Nanobody mutations against a Bacillaceae DUF2573 family protein

Target, a DUF2573 family protein from Bacillaceae: MKEFPEQFDALLEKYTELLVGESDAGKKEMVTQYALYSFIAKNMPSLVKHWNSLYPEGKDEMKRIVGEIKKMNEAHRAEMNGKNNGE

Starting nanobody, numbered sequentially along the chain: EVQLLESGGGLVQAGDSLRLSCAASGRTLGIIVMGWFRQAPGKEREFVAAIGWITGTPYYADSVKGRFTISRDNAKNTVYLQMNSLKPEDTAIYYCAALTTSGRGTHVTVRGYNYWGQGTQVTVSS

This is the structural model for those sequences.
């Protein structure tokens, strides 16, 4: 029987695969940070605004990570659409 | 620029334990994975273990699973490799490596890592 940390890691692994097409340690780290930051930004935008003002270098890094994940997600979706259309 | 400094290597007997440390300094913003690789004489550098910097998720080569444990201390920008039940085939120079968000490749490949330490020798006698 898998322990809870392994079970939760399986969720992150699959989410990363579904979002960007494959999973490795780097992609999983970026997706996790992306998901947490985006969730907090949506639900507590004042907290993120304050954090961004305190840590402008951290803000810039999060912007880059969000951009990378969006690019990977778009490429993955295009690949999936091409498979569906290439009957 | 990131500097990585390994320590804790040495000469031990088979069955012994050893703990390696790797301290990261400089511009550590953007590090997302820290890893350990090793290189035995006449062999290519091979993956040993890695840890996700924020999640703490560990990854291991099959040859070391159950014997080695990777951990991190984010306050000290340091990763550790606890090596138990050491075997002569574990003899190698152990390198610490850092993977950043601009890295290419995966956590198991040398090409995936942007920064490397100088290495520390581990020798396991029978």

Every structure and effect described here is predicted, with no input from binding measurements.

Trial 1. The binder mutations p.Ile54Leu/p.Thr101Phe alter two loops. In CDR2, Ile54 packs against target Gln33 and makes a backbone hydrogen bond to target Glu29. In CDR3, Thr101 touches target Met30 and Ile65 and hydrogen-bonds to target Glu61 and Arg64. The pair is expected to hurt. No reliable binding mode emerges, so loss of the threonine hydroxyl is only a possible cause.

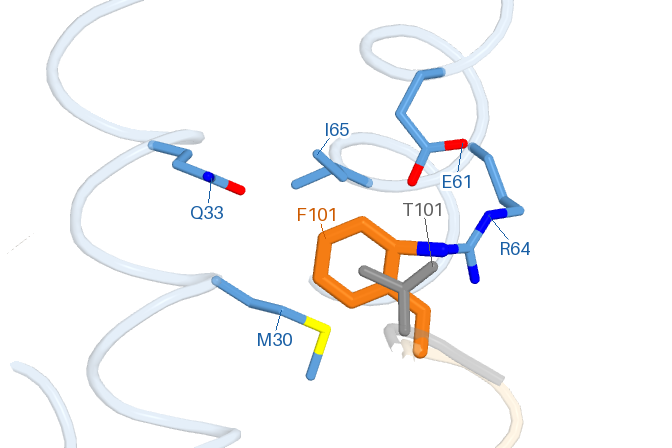
Binder p.Thr101Phe beside target Met30, Glu61, Arg64 and Ile65, with the old side chain gray, the new one orange and target residues blue. Throughout, dashed lines are the polar contacts of just the one model drawn; only those that persist from model to model count as bonds in the text.

Trial 2. Next, p.Val33Ile/p.Tyr59Phe changes CDR1 and CDR2 residues resting on target Ala25; the tyrosine also hydrogen-bonds to target Lys28. This is expected to hurt badly. The binder cannot be placed confidently, and either the added bulk or the missing hydroxyl could be responsible.

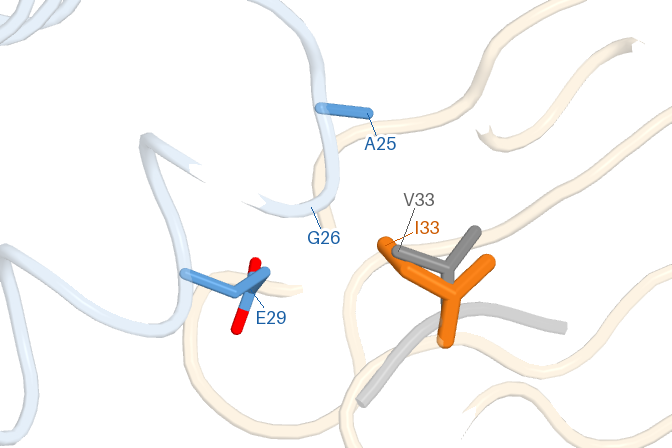
Binder p.Val33Ile with target Ala25, Gly26 and Glu29.

Trial 3. In CDR1, p.Gly30Asn replaces a glycine that grazes target Glu61. Little change is expected, and the parent stays. Asparagine makes equally marginal contact, suggesting a peripheral position.

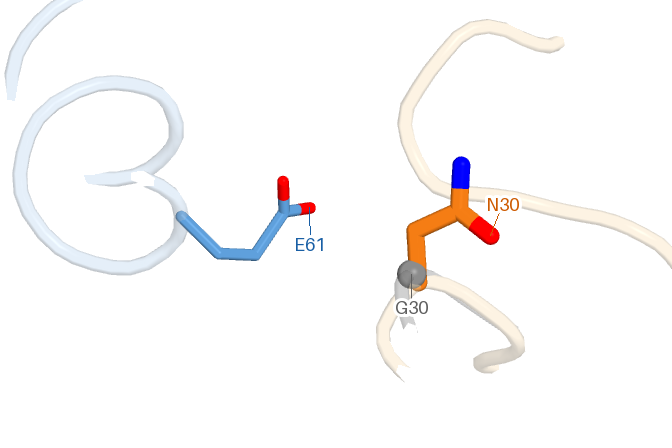
Binder p.Gly30Asn beside target Glu61.

Trial 4. In CDR2, p.Trp53Met replaces a tryptophan that hardly reaches target Glu29. It is expected to help and becomes the parent. Met53 makes a backbone hydrogen bond to that glutamate, perhaps because a slimmer side chain lets the loop settle closer.

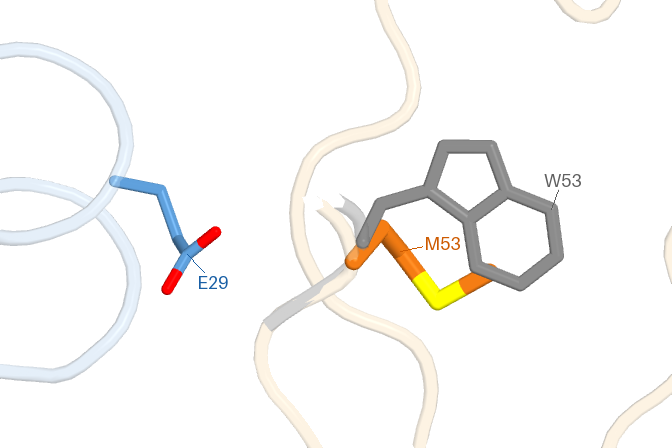
Binder p.Trp53Met beside target Glu29.

Trial 5. With p.Val33Phe/p.Gly52Leu, both the valine on target Ala25 and a CDR2 glycine skimming target Glu29 grow larger. The combination is expected to hurt severely. No dependable complex is predicted, possibly because of crowding against the target helix.

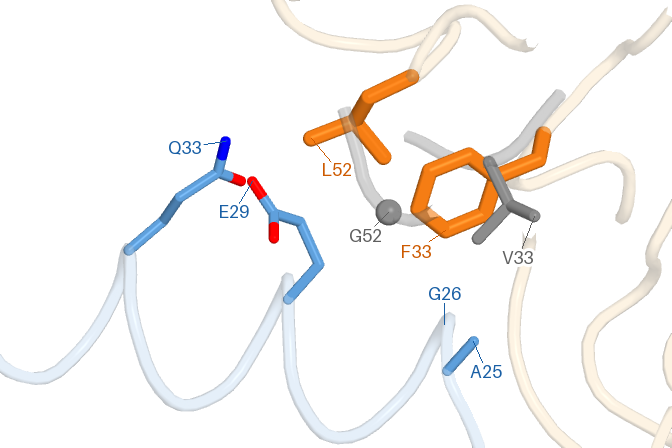
Binder p.Val33Phe/p.Gly52Leu with target Ala25, Gly26, Glu29 and Gln33.

Trial 6. The pair p.Gly30Arg/p.Gly52Thr replaces glycines lightly touching target Glu61 and Glu29, respectively. It is expected to hurt. Arg30 sits near target Arg64, a likely repulsion. Thr52 packs against target Ala25 and Glu29, but hydrogen bonds from binder Met53 to target Glu29 and from binder Thr57 to target Asp9 disappear. The new packing may displace CDR2.

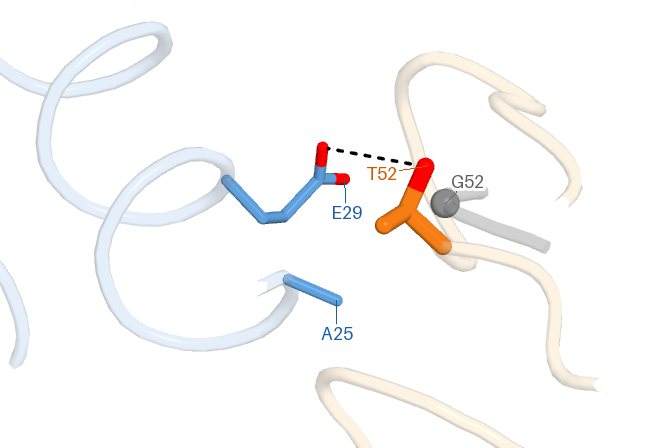
Binder p.Gly52Thr with target Ala25 and Glu29.

Trial 7. In p.Met53Leu/p.Thr101Ser, the outgoing methionine has the backbone bond to target Glu29, while the threonine packs against target Met30, Arg64 and Ile65 and hydrogen-bonds to that arginine. The pair is expected to help, and both mutations carry forward. Leu53 keeps the backbone bond. Ser101 adds a hydrogen bond to target Glu61 and a backbone bond to target Arg64, and binder Arg104 gains a salt bridge with target Glu68. A smaller hydroxyl-bearing residue may seat CDR3 better, though neither mutation is tested alone.

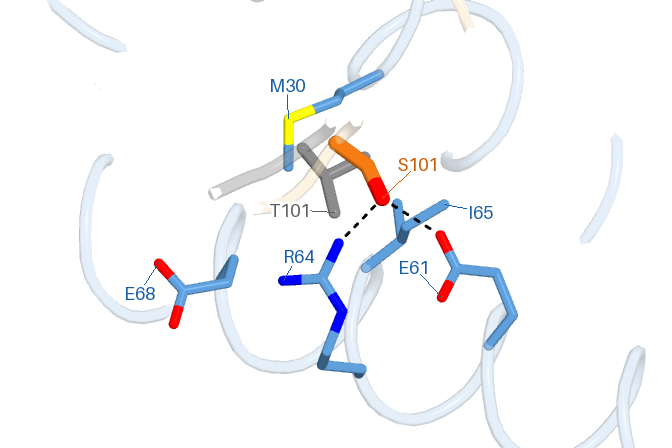
Binder p.Thr101Ser with target Met30, Glu61, Arg64, Ile65 and Glu68.

Trial 8. Here p.Gly30Ile/p.Ser101Phe replaces the glycine near target Glu61 and the serine bonded to target Glu61 and Arg64. This is expected to hurt greatly. Ile30 remains peripheral, while Phe101 touches target Met30 and Ile65 without the serine's hydrogen bonds. Binder Tyr59 also loses its bond to target Lys28. A nonpolar ring probably suits the charged side of the serine's site poorly.

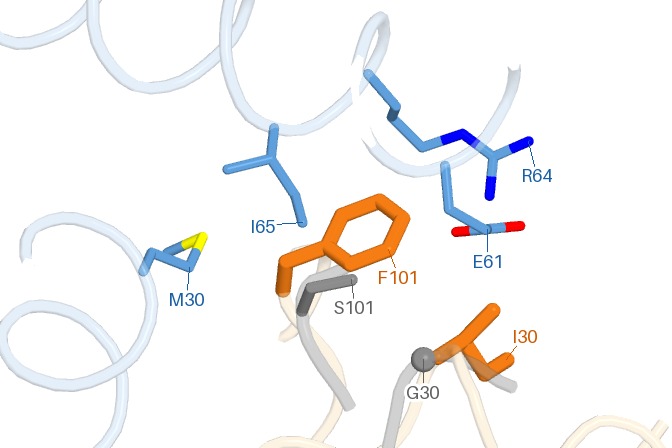
Binder p.Gly30Ile/p.Ser101Phe with target Met30, Glu61, Arg64 and Ile65.

Trial 9. In CDR3, p.Leu99Asn changes a leucine that only brushes target Gly26. The mutation is expected to hurt. That faint contact persists, but binder Ser101 leaves target Ile65 and the salt bridge to target Glu68 breaks. Leucine may therefore support the loop's shape.

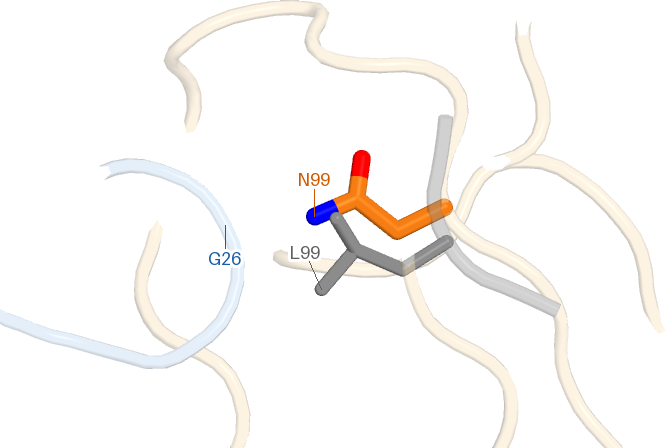
Binder p.Leu99Asn beside target Gly26.

Trial 10. Now p.Gly52Leu is tried alone, at the glycine grazing target Glu29. It is expected to hurt badly. No trustworthy binding mode remains, suggesting that CDR2 needs the space or backbone flexibility of glycine. This mutation could account for trial 5 by itself.

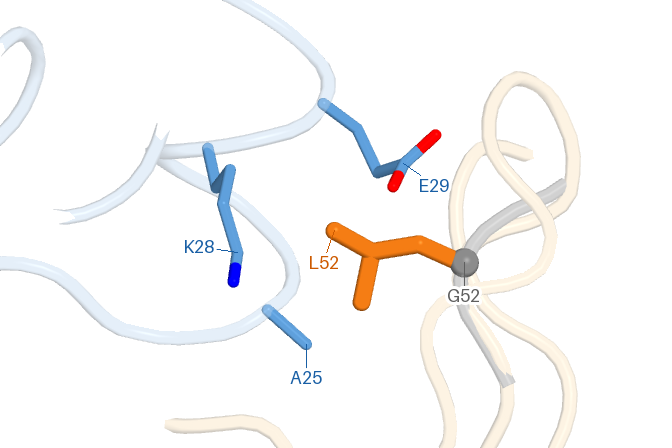
Binder p.Gly52Leu laid onto the parent's pose, with target Ala25, Lys28 and Glu29.

Trial 11. The CDR3 mutation p.His107Ser replaces a histidine that lies against target Asp24 and Ala25 and hydrogen-bonds to the alanine's backbone. The swap is expected to hurt. Serine retains only the packing with alanine, probably being too short to make the bond.

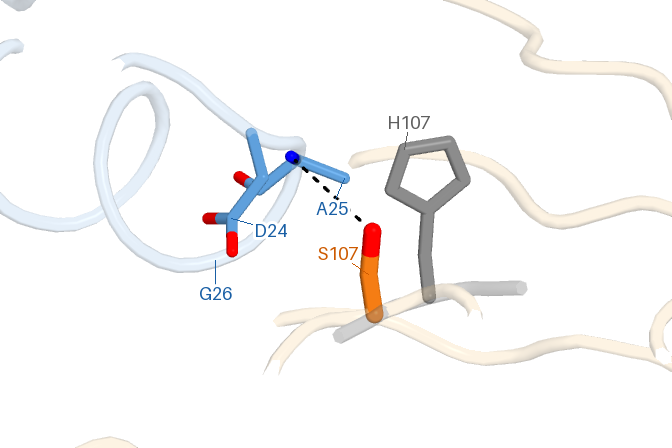
Binder p.His107Ser with target Asp24, Ala25 and Gly26.

Trial 12. With p.Ile54Phe/p.His107Gln, the same histidine changes along with the isoleucine contacting target Glu29 and Gln33. Together they are expected to help, giving a new parent. Phe54 keeps both contacts and also reaches target Thr32. Gln107 preserves the bond to the backbone of target Ala25 but not the packing against target Asp24, and binder Tyr59 loses its bond to target Lys28. Broader aromatic packing may outweigh these losses, but the two mutations' effects cannot be separated.

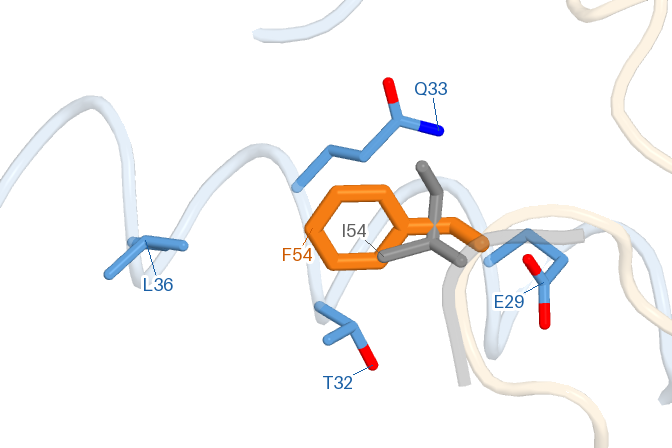
Binder p.Ile54Phe with target Glu29, Thr32, Gln33 and Leu36.

Trial 13. The pair p.Leu29Ile/p.Thr106Ser alters a CDR1 leucine on target Glu57 and a CDR3 threonine on target Asp24. It is expected to be neutral and is not kept. Both contacts survive and binder Ile29 adds target Glu61, suggesting that these positions tolerate similar side chains.

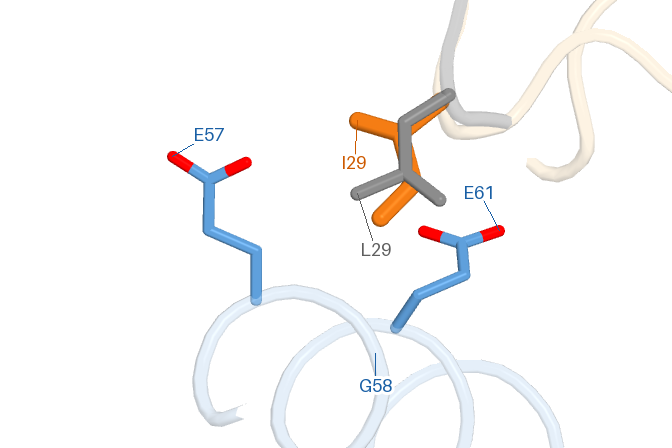
Binder p.Leu29Ile with target Glu57, Gly58 and Glu61.

Trial 14. In p.Thr57Ser/p.Ser101Phe, the outgoing CDR2 threonine packs against and hydrogen-bonds to target Asp9, and the serine bonds to target Glu61 and Arg64. These changes are expected to hurt. Ser57 bonds to target Asp9 and Lys28, and binder Tyr59 regains that lysine, but Phe101 merely grazes target Arg64. The lost CDR3 bonds probably dominate, consistent with every variant carrying Phe101 faring worse.

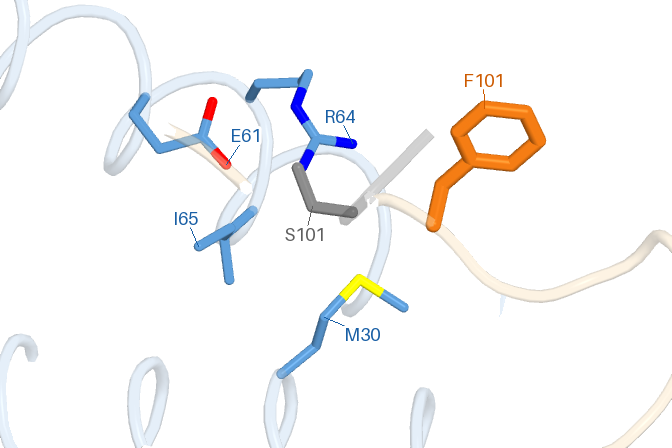
Binder p.Ser101Phe with target Met30, Glu61, Arg64 and Ile65.

Trial 15. The mutation p.Tyr59Val replaces the ring lying against target Ala25. It is expected to hurt severely. Valine finds no stable target contact, and binder Thr57 stops packing against target Asp9. Since the parent already lacks the tyrosine's hydrogen bond, the ring's reach and packing probably matter most here.

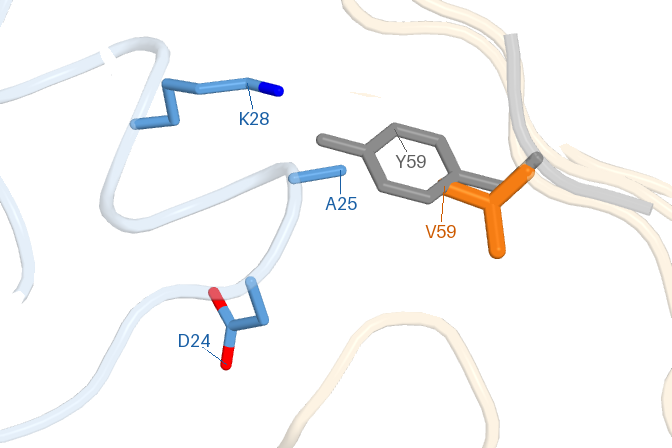
Binder p.Tyr59Val with target Asp24, Ala25 and Lys28.

Trial 16. In CDR1, p.Leu29Ile/p.Gly30Ser changes the leucine on target Glu57 and the glycine near target Glu61. No appreciable effect is expected, so the parent remains. Isoleucine touches both glutamates and serine scarcely engages; the extra contact again brings no evident benefit.

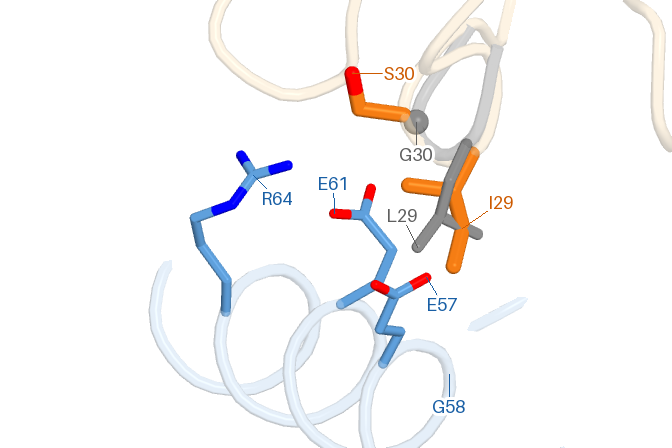
Binder p.Leu29Ile/p.Gly30Ser with target Glu57, Gly58, Glu61 and Arg64.

Trial 17. Next, p.Ile32Ser/p.Tyr59Trp replaces a CDR1 isoleucine packed against target Gly26, Glu29 and Met30, and the tyrosine on target Ala25. The pair is expected to hurt greatly. Trp59 still touches the alanine, but Ser32 keeps only the glutamate, and binder Ser101 loses hydrogen bonds to target Glu61 and Arg64. Lost hydrophobic packing at binder position 32 is a plausible cause, though tryptophan may contribute.

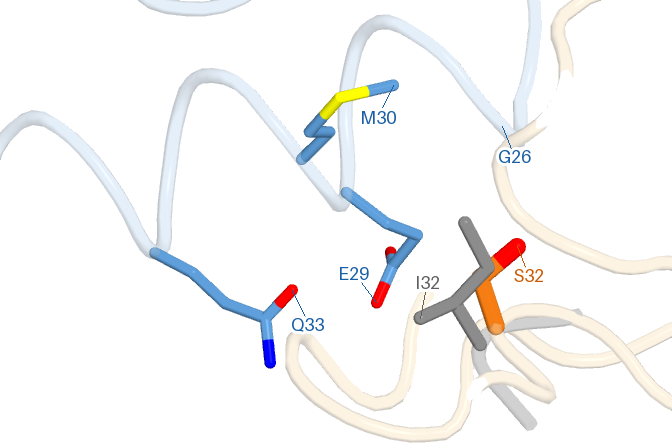
Binder p.Ile32Ser with target Gly26, Glu29, Met30 and Gln33.

Trial 18. The mutations p.Gly52Arg/p.Phe54Tyr change the glycine beside target Glu29 and the phenylalanine contacting target Glu29, Thr32 and Gln33. They are expected to hurt badly. The complex cannot be modelled confidently. Although arginine's charge complements the glutamate, its bulk probably fits poorly, as leucine's seems to; the tyrosine's role is unresolved.

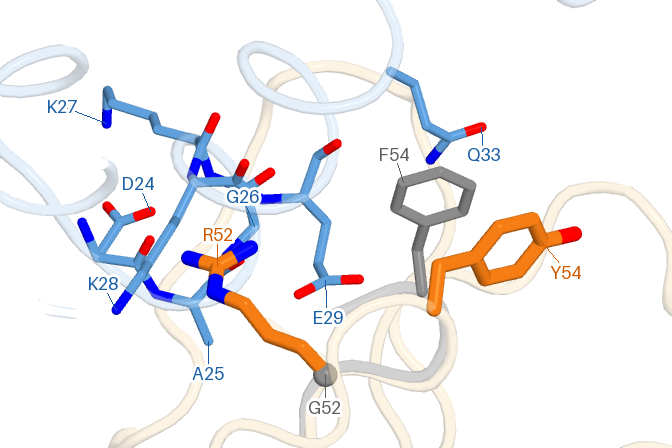
Binder p.Gly52Arg/p.Phe54Tyr laid onto the parent's pose, with target Ala25, Lys28, Glu29 and Gln33.

The best design is the parent from trial 12, carrying p.Trp53Leu/p.Ile54Phe/p.Thr101Ser/p.His107Gln. It is predicted to be far better than the start, with a confidently modelled interface.

Final sequence: EVQLLESGGGLVQAGDSLRLSCAASGRTLGIIVMGWFRQAPGKEREFVAAIGLFTGTPYYADSVKGRFTISRDNAKNTVYLQMNSLKPEDTAIYYCAALTSSGRGTQVTVRGYNYWGQGTQVTVSS

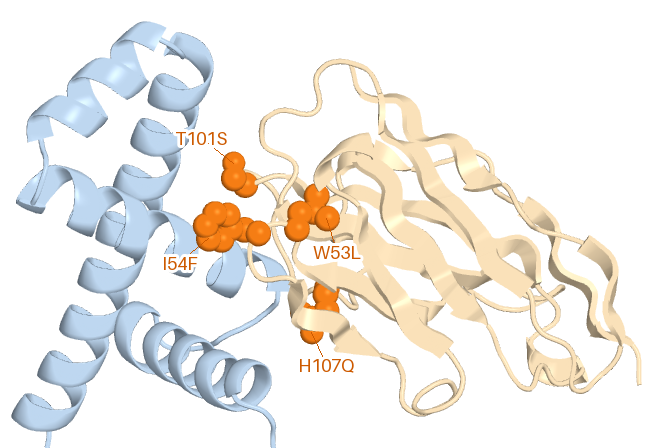
The whole final complex, with the target pale blue, the binder pale orange and side chains that differ from the start as orange spheres.

The predictions favor a binder that holds target Glu29 through backbone hydrogen bonds from CDR2 positions 53 to 55 and the hydroxyl of Thr55. That loop does best with glycine at 52, leucine or methionine at 53, phenylalanine at 54 and tyrosine at 59, whose ring covers target Ala25. Binder Ile32 and Val33 supply hydrophobic packing nearby. In CDR3, the favored residues are a small hydroxyl-bearing one at 101 for target Glu61 and Arg64, a supporting leucine at 99, and a polar one at 107 long enough to reach the backbone of target Ala25.

Several of these preferences rest on paired mutations, and modest changes at binder positions 29, 30 and 106 offer little. The predictions argue against bulk at binder position 52, phenylalanine at 101, asparagine at 99, and short side chains at 59, 107 and probably 32.